# Designing a minibinder against a Corynebacterium SnoaL-like domain

The surface covered by this binder lies on a SnoaL-like domain from Corynebacterium, where helices meet strands and their connecting loops. It offers aliphatic and aromatic side chains, bordered by acidic residues and an arginine. The binder has 74 residues in three helices, with the third running across the middle of the site. Every complex described here is a model, and every binding outcome is a prediction drawn from such models rather than a measurement.

Target sequence: MNLSPDITPEGAGSIVNNSIRFDRSLAGSVEEIFEAVYAIMVSPDGTVDFHYGDDGNATGEVLTKDVPHTLVHTWSGPGLPVSTVTWKCGEGSIRLLHEGVVGDEAVEYAVCWHLTLDRLSGDTSDVDKLYQYYGHVA

Starting binder: MSREEIRAALRRILKEFAKNDDNFDEYYEKFRALFRVFRAEYDGGDYPSAVFAILFILLPPFSLYRRFLEFRRR

A model of the two together, with the target as the first chain:
């Protein structure tokens, strides 16, 4: 029995096997969207580096920078398997694919990417509904 | 703290983050404080991957939002 579609959040992604996928519409040319993604994800020194003070980092390497369409980078941190994030930008569109995500961490990744994409598109979401949805479909 | 307690704490912080852009720095500091507590409790051995995955997964919304605010102001 399928759960009611009434609980599906606006803009929801999918979790299939070890992968998380989002497809979103948002304002902007492909160049503007790529610039926003790159500026947000990649530090000035060309790495993916999200500091958490002196205690640890989430880090990654840029594997592909095909301006203005594609950014591929890794994602890693202490105790985490290395995973891969692919951004595909188009005219008024963005796709996100996060591969190599295991276990119920996929729920946390999906919620976080959902909220990140909301910030890019100017949308908002009810976090309780996101956890309910992704926790159920994962 | 158990994994479920960590998730509940992070979920509460994230709910406030999602409501209110003007308090981002406050919730970022709460997130950092929580991370330090868990690192101190689990340092000296293996980090439970689920605990640190939750913490490192939730870094992108806080850090990406800060970078987004900086980008939007350009």
């Amino acid at each position: 029995m399928n759960l009611s579609p009434d609980i599906t959040p606006e803009g929801a992604g999918s979790i299939v096997n070890n992968s998380i996928r989002f497809d979103r519409s948002l304002a902007g040319s492909v160049e503007e969207i790529f610039e926003a993604v790159y500026a947000i994800m990649v530090s000035p020194d060309g790495t993916v580096d999200f500091h958490y003070g002196d205690d640890g980092n989430a880090t990654g390497e840029v594997l592909t920078k095909d301006v203005p369409h594609t950014l591929v980078h890794t994602w890693s941190g202490p105790g985490l398997p290395v995973s891969t994030v692919t951004w595909k930008c188009g005219e008024g569109s963005i796709r996100l694919l996060h591969e190599g995500v295991v276990g119920d961490e996929a729920v946390e990744y999906a919620v976080c990417w959902h909220l990140t994409l909301d910030r890019l598109s100017g949308d908002t979401s009810d976090v309780d509904k996101l956890y309910q949805y992704y926790g159920h479909v994962a | 703290m158990s994994r479920e307690e960590i998730r509940a704490a992070l979920r509460r912080i994230l709910k406030e983050f999602a409501k209110n852009d003007d308090n981002f720095d406050e919730y970022y500091e709460k997130f950092r404080a929580l991370f330090r507590v868990f690192r101190a409790e689990y340092d000296g051995g293996d980090y439970p991957s689920a605990v640190f995955a939750i913490l490192f997964i939730l870094l992108p919304p806080f850090s990406l939002y800060r970078r987004f605010l900086e980008f939007r102001r350009r």

Each candidate adds one or more mutations to the running best and is compared with it. Mutations always refer to the binder.

1. L64I is expected to help, and it becomes the running best. In binder helix 3, Leu64 sits among the target's Ile40, Met41, Phe50, Trp113 and Thr116. Isoleucine keeps the first three as neighbors, while the binder's Ser63 gains a hydrogen bond to target Tyr52. Both side chains are hydrophobic and equal in size, so the benefit may come from shape, although the contacts alone do not explain it.

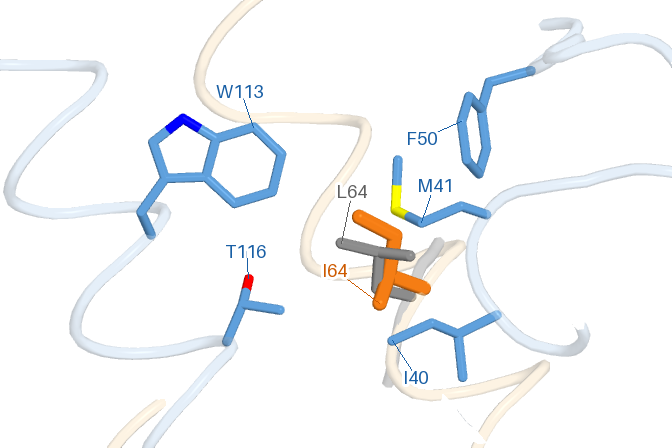
L64I beside target Ile40, Met41, Phe50, Trp113 and Thr116, with the old side chain in gray, the new one in orange and target residues in blue. Each close-up shows one of several predicted models, with close polar atoms joined by dashes; the text follows the consensus of the predictions, so the two can differ.

2. With A53R+P60A+S63Q, predicted binding is stronger, and all three helix 3 mutations are carried forward. Ala53 touches target Leu80; arginine keeps that contact, reaches Gly79 and forms a salt bridge with Glu105. Ala60 stays against target Trp75, as proline does, and hydrogen-bonds to Tyr52 through its backbone. Gln63 trades serine's bond to target Tyr52 for one to the backbone of His51. Pairing a positive charge with an acidic rim is plausible as a benefit, but the three changes cannot be credited separately.

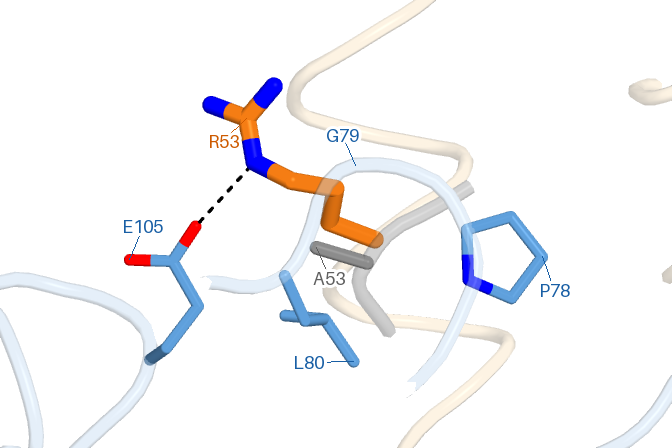
A53R with target Pro78, Gly79, Leu80 and Glu105.

3. F68I is predicted to be harmless but brings no gain, so the running best keeps phenylalanine. Either side chain, on helix 3, lies against the target's Ile40, Arg119 and Leu120. This suggests that the patch needs hydrophobic cover without requiring an aromatic ring.

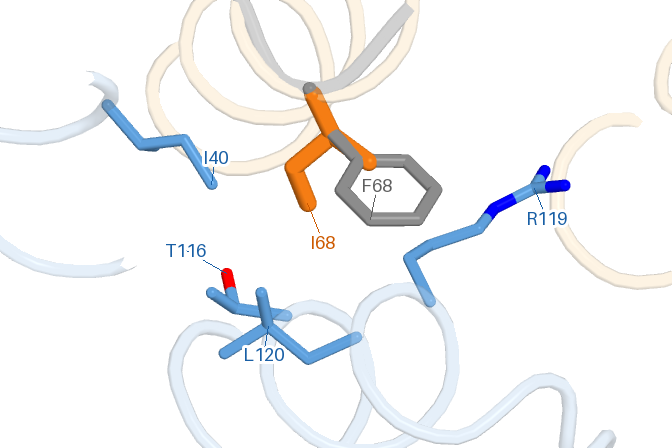
F68I with target Ile40, Thr116, Arg119 and Leu120.

4. I54A+F71Y ranks better, and the pair joins the running best. Both helix 3 positions keep their target neighbors: Glu108 for residue 54, and Glu35, Ala36 and Ala39 for residue 71. Elsewhere, the binder's Arg11 regains a salt bridge with target Asp128. Alanine may ease crowding beside Glu108, and a tyrosine hydroxyl may suit the partly polar edge near Glu35, but neither is tested alone here.

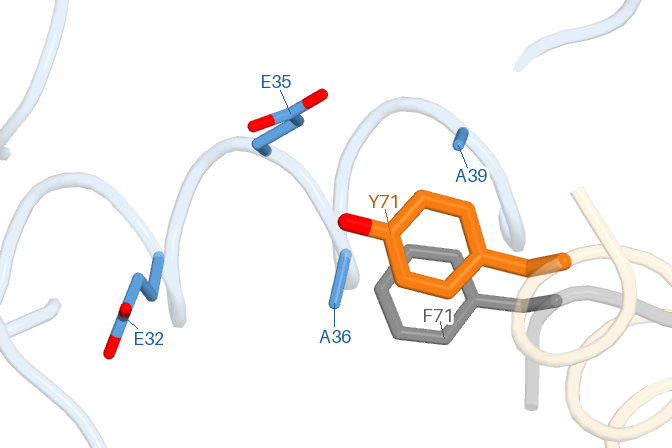
F71Y with target Glu32, Glu35, Ala36 and Ala39.

5. A54V makes predicted affinity decrease sharply, and alanine stays. Valine still touches target Glu108, but the binder's Arg11 loses its bridge to Asp128 and its Pro48 leaves the target loop at Pro78 and Gly79. Both valine and the original isoleucine branch close to the backbone, and both appear in designs that rank below the alanine version. There is probably too little room here for such bulk.

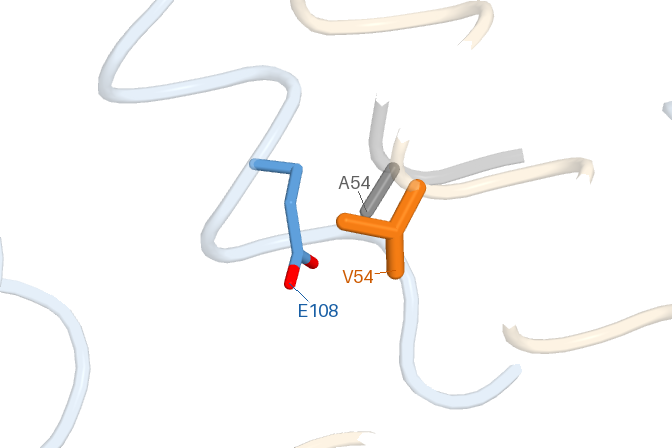
A54V beside target Glu108.

6. R11K is expected to hurt and is set aside. From helix 1, Arg11 rests on target Tyr131 and forms a salt bridge with Asp128. Lysine keeps the tyrosine contact but loses the bridge. The charge is unchanged, so arginine's longer reach and broad guanidinium group probably account for the difference.

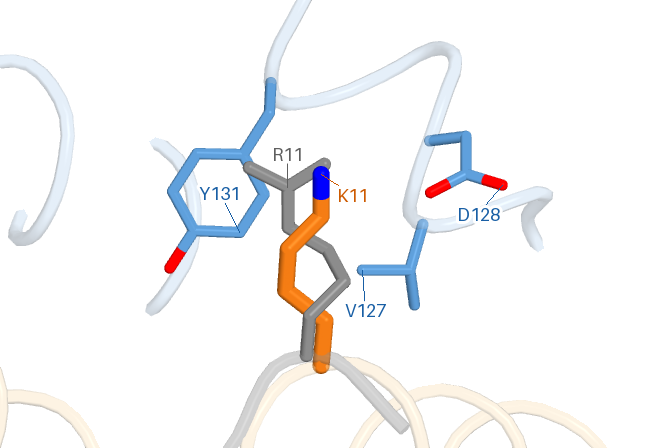
R11K with target Val127, Asp128 and Tyr131.

7. L59I is predicted to be helpful and is adopted. This helix 3 position leans on target Tyr52 both before and after. The gains lie elsewhere: binder Ala18 meets target Ser125 and makes a backbone-to-backbone hydrogen bond with it, and binder Ile57 reaches target Cys112. The altered branching may let the whole binder settle slightly differently.

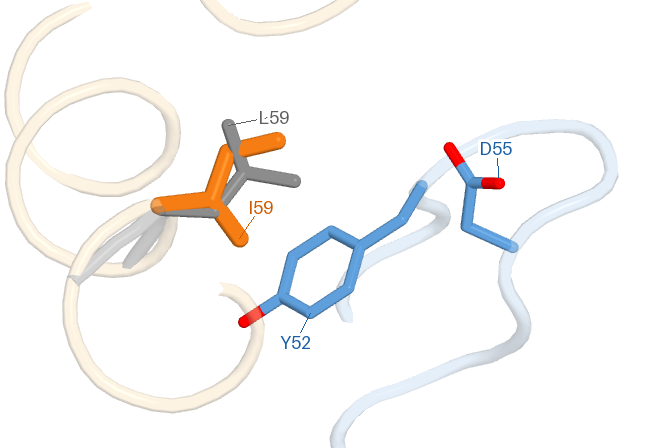
L59I with target Tyr52 and Asp55.

8. F35Y+I57Y+I59V ranks far worse, leaving the running best unchanged. In helix 2, Tyr35 keeps phenylalanine's contact with target Asp55 and adds a hydrogen bond to its backbone. However, binder Ile57 nestles among the target's Leu80, Glu105, Glu108, Tyr109 and Cys112, whereas tyrosine finds no lasting partner. Val59 only grazes target Tyr52. A ring too large for the hollow at binder position 57 is a likely cause, though the other mutations may contribute.

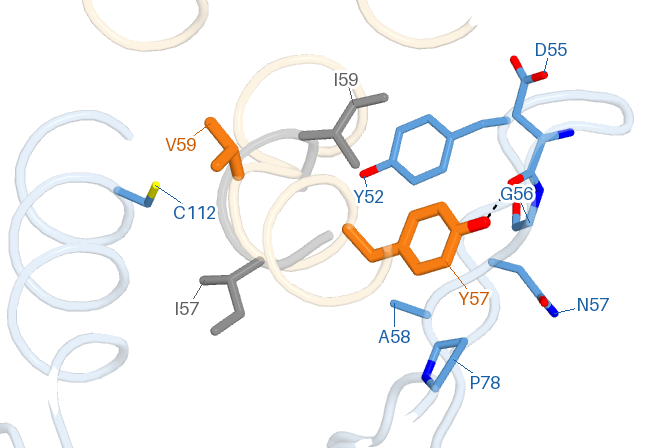
I57Y+I59V, with the old binder overlaid on the new pose, near target Tyr52, Asp55, Asn57, Pro78 and Cys112.

9. Predicted binding is much weaker with L58F, which is dropped. Leu58, in helix 3, fits against the target's Val111 and Cys112. Phenylalanine keeps Cys112 but exchanges Val111 for Glu108, and binder Ala18 loses its hold on target Ser125. The rigid ring seems to fit poorly against this target helix, with effects that spread to binder helix 1.

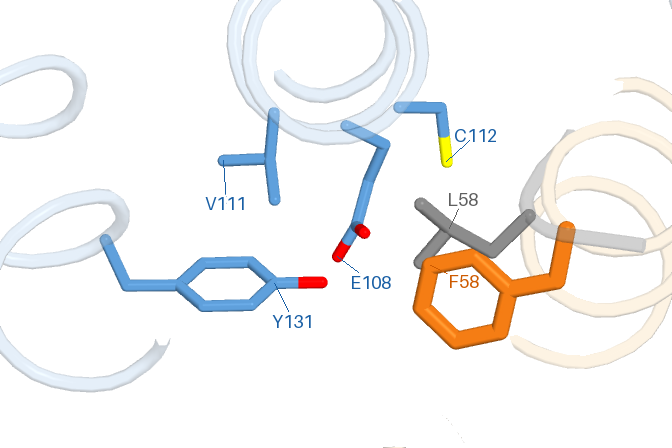
L58F with target Glu108, Val111, Cys112 and Tyr131.

10. F35M+F56Y+Y71R is expected to hurt considerably, and none of it is kept. Met35 all but loses target Asp55. On helix 3, Phe56 spreads across the target's Tyr52, Asn57, Ala58, Gly77, Pro78 and Leu80; tyrosine bonds to the backbone of Asp55 and otherwise touches just Gly56 and Pro78. Arg71 retains target Ala36 but gives up Glu35 and Ala39. Each position covers less surface, which may outweigh the new hydrogen bond, but the blame cannot be divided.

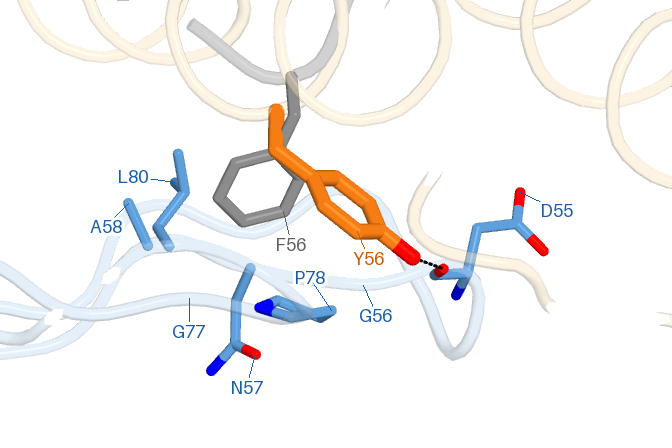
F56Y with target Asp55, Gly56, Asn57, Ala58, Gly77, Pro78 and Leu80.

11. For F17H+Q63I+F68W, predicted affinity decreases steeply, so the running best stands. Phe17, in helix 1, contacts target Leu115 and Arg119; histidine keeps only Arg119. Ile63 remains against target Phe50 and Tyr52, but its nonpolar side chain cannot make glutamine's hydrogen bond to His51. Trp68 adds a contact with target Ala36 and a bond to the backbone of Arg119. The links to target Asp128 from binder Arg11, and to Ser125 from Ala18, also disappear, suggesting that helix 1 sits less well.

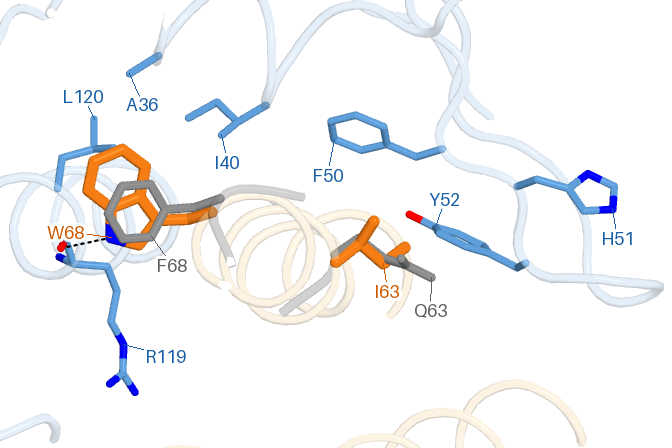
F68W+Q63I with target Ala36, Ile40, Phe50, His51, Tyr52, Arg119 and Leu120.

12. K15Y+F17V+F35Q is predicted to be very harmful and goes no further. Lys15, in helix 1, forms a salt bridge with target Asp128, which neutral tyrosine cannot replace, although it touches Asp126 and Val127. Val17 keeps a backbone hydrogen bond to target Arg119 but no longer lies against that residue or Leu115. Gln35 scarcely reaches target Asp55. With the bridge from binder Arg11 gone too, helix 1 loses both charge pairing and nonpolar contact, a plausible joint explanation.

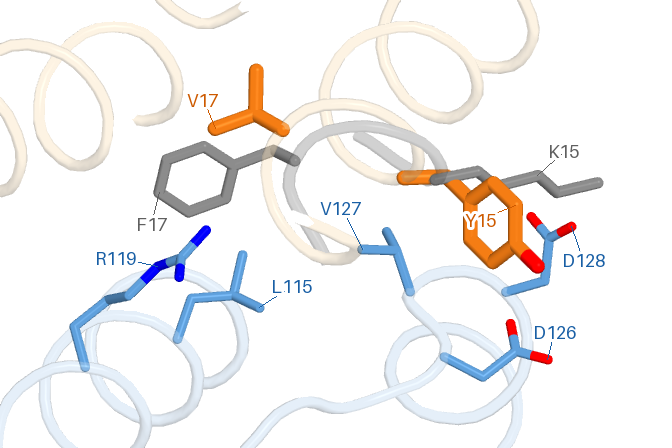
K15Y+F17V with target Leu115, Arg119, Asp126, Val127 and Asp128.

13. L58M+I59A ranks much worse and is not retained. Met58 touches target Cys112 but loses Val111, just as phenylalanine does. Ala59 still meets target Tyr52, though with far less nonpolar surface to offer than isoleucine. Either change could loosen the middle of helix 3, and the binder again loses its Ala18 contact with target Ser125.

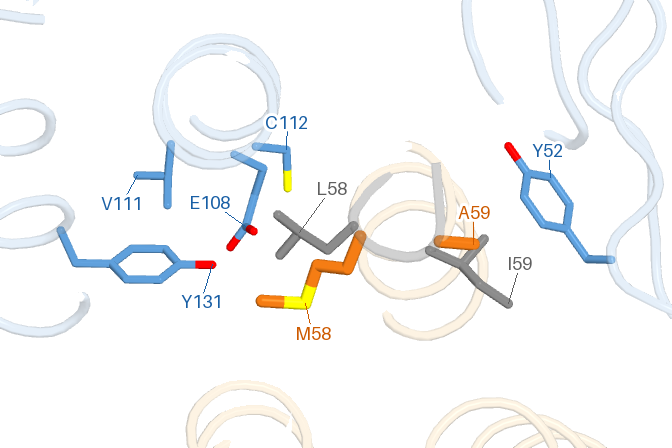
L58M+I59A with target Tyr52, Glu108, Val111, Cys112 and Tyr131.

14. R32L+R74Q leaves predicted binding about the same, and the running best is unchanged. In helix 2, Arg32 only brushes target Tyr52, while leucine makes fuller contact. At the binder's C-terminus, Arg74 skims target Ala39, and glutamine has no persistent contact. Neither arginine is much engaged in this model, which may explain why replacing them matters so little.

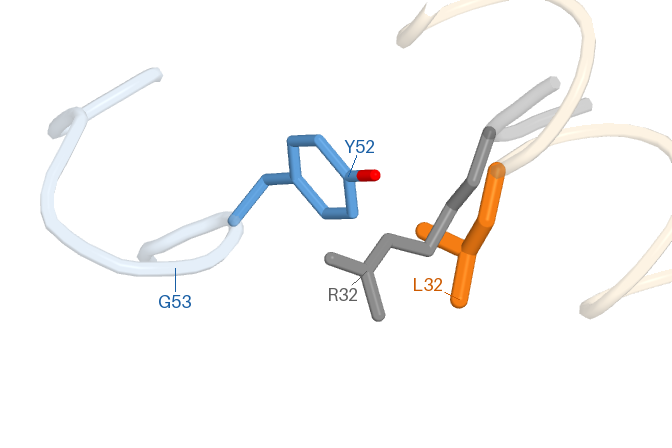
R32L with target Tyr52 and Gly53.

15. R53L+I57L ranks far worse and is discarded; the model cannot place this candidate on the target with confidence, so its new contacts are unknown. In the running best, Arg53 bridges to target Glu105, and Ile57 fills the adjacent hollow by Leu80, Tyr109 and Cys112. Removing the charge while reshaping its neighbor may undo this anchor, but that remains conjecture.

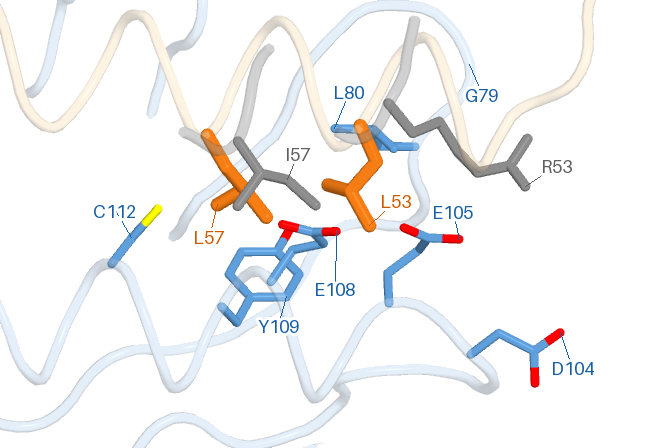
I57L+R53L with target Gly79, Leu80, Glu105, Glu108, Tyr109 and Cys112.

16. Predicted binding becomes much weaker with L14Y+F17Q, so both helix 1 residues stay as they are. Leu14 lies among the target's Leu115, Val127 and Tyr131, and the bulkier tyrosine loses Tyr131. Gln17 hydrogen-bonds to target Arg119 but lacks phenylalanine's nonpolar contacts. Every replacement of binder Phe17 has accompanied a large predicted loss, which hints that the ring matters, although it is never changed alone.

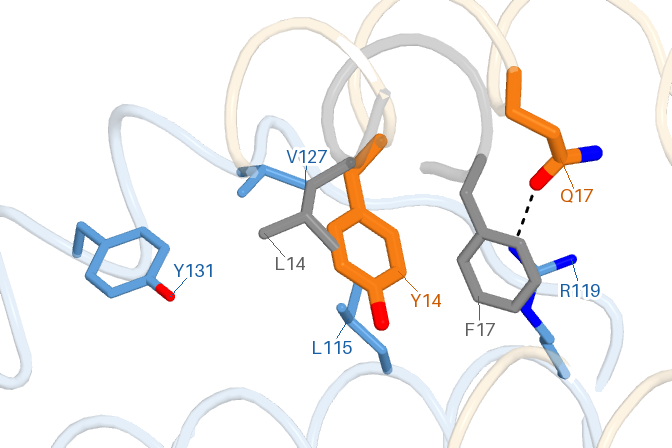
L14Y+F17Q with target Leu115, Arg119, Val127 and Tyr131.

17. With R32Q+F56H+R72L, predicted affinity increases, and this candidate becomes the running best. Gln32 settles against target Tyr52 and hydrogen-bonds to it through the binder's backbone. His56 covers less than phenylalanine, keeping target Asn57 and Pro78, while binder Ile59 and Gln63 both gain contact with Asn57. Residue 72, in helix 3, has no stable target partner before or after. A smaller polar ring may leave room around target Asn57 that phenylalanine and tyrosine do not, but no mutation here is isolated.

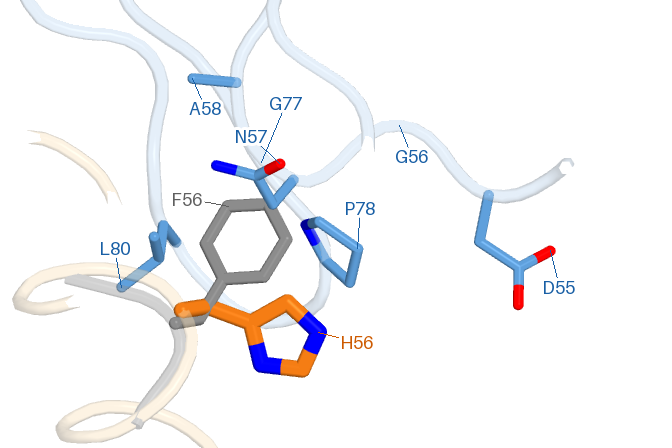
F56H with target Asp55, Gly56, Asn57, Ala58, Gly77, Pro78 and Leu80.

The best design overall is candidate 17, carrying R32Q+A53R+I54A+F56H+L59I+P60A+S63Q+L64I+F71Y+R72L. It ranks far better than the starting binder, and its interface is predicted with confidence.

Final binder: MSREEIRAALRRILKEFAKNDDNFDEYYEKFQALFRVFRAEYDGGDYPSAVFRALHILIAPFQIYRRFLEYLRR

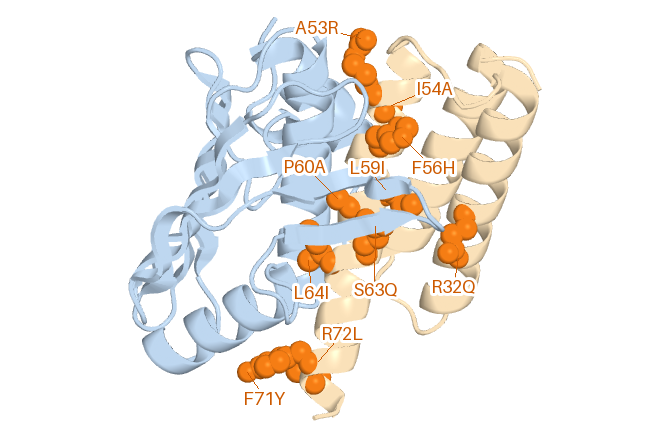
The whole final complex, with the target in pale blue, the binder in pale orange and side chains that differ from the start as orange spheres.

The predictions favor a binder whose third helix presents closely fitted aliphatic side chains. Isoleucine at 64 suits the target pocket around Ile40, Met41 and Phe50, and isoleucine at 59 suits Tyr52. Binder Ile57 and Leu58 carry the contact around target Cys112, with a small alanine at 54 facing Glu108. Position 68 accepts phenylalanine or isoleucine against target Ile40 and Leu120. On helix 1, the favored designs keep Leu14 by target Val127 and Tyr131, Phe17 against Arg119, and the backbone bond from Ala18 to Ser125.

Around this core, the models favor positive charges facing the target's acids: binder Arg11 and Lys15 toward Asp128, and Arg53 toward Glu105. Binder Gln32, His56, Gln63 and Tyr71 suit the polar margins, though each is supported only in combination. The clearest things to avoid are valine at 54, phenylalanine at 58 and lysine at 11. With less certainty, the predictions also argue against replacing binder Ile57 or Phe17, shrinking Ile59, or giving up fitted nonpolar contact for an extra hydrogen bond.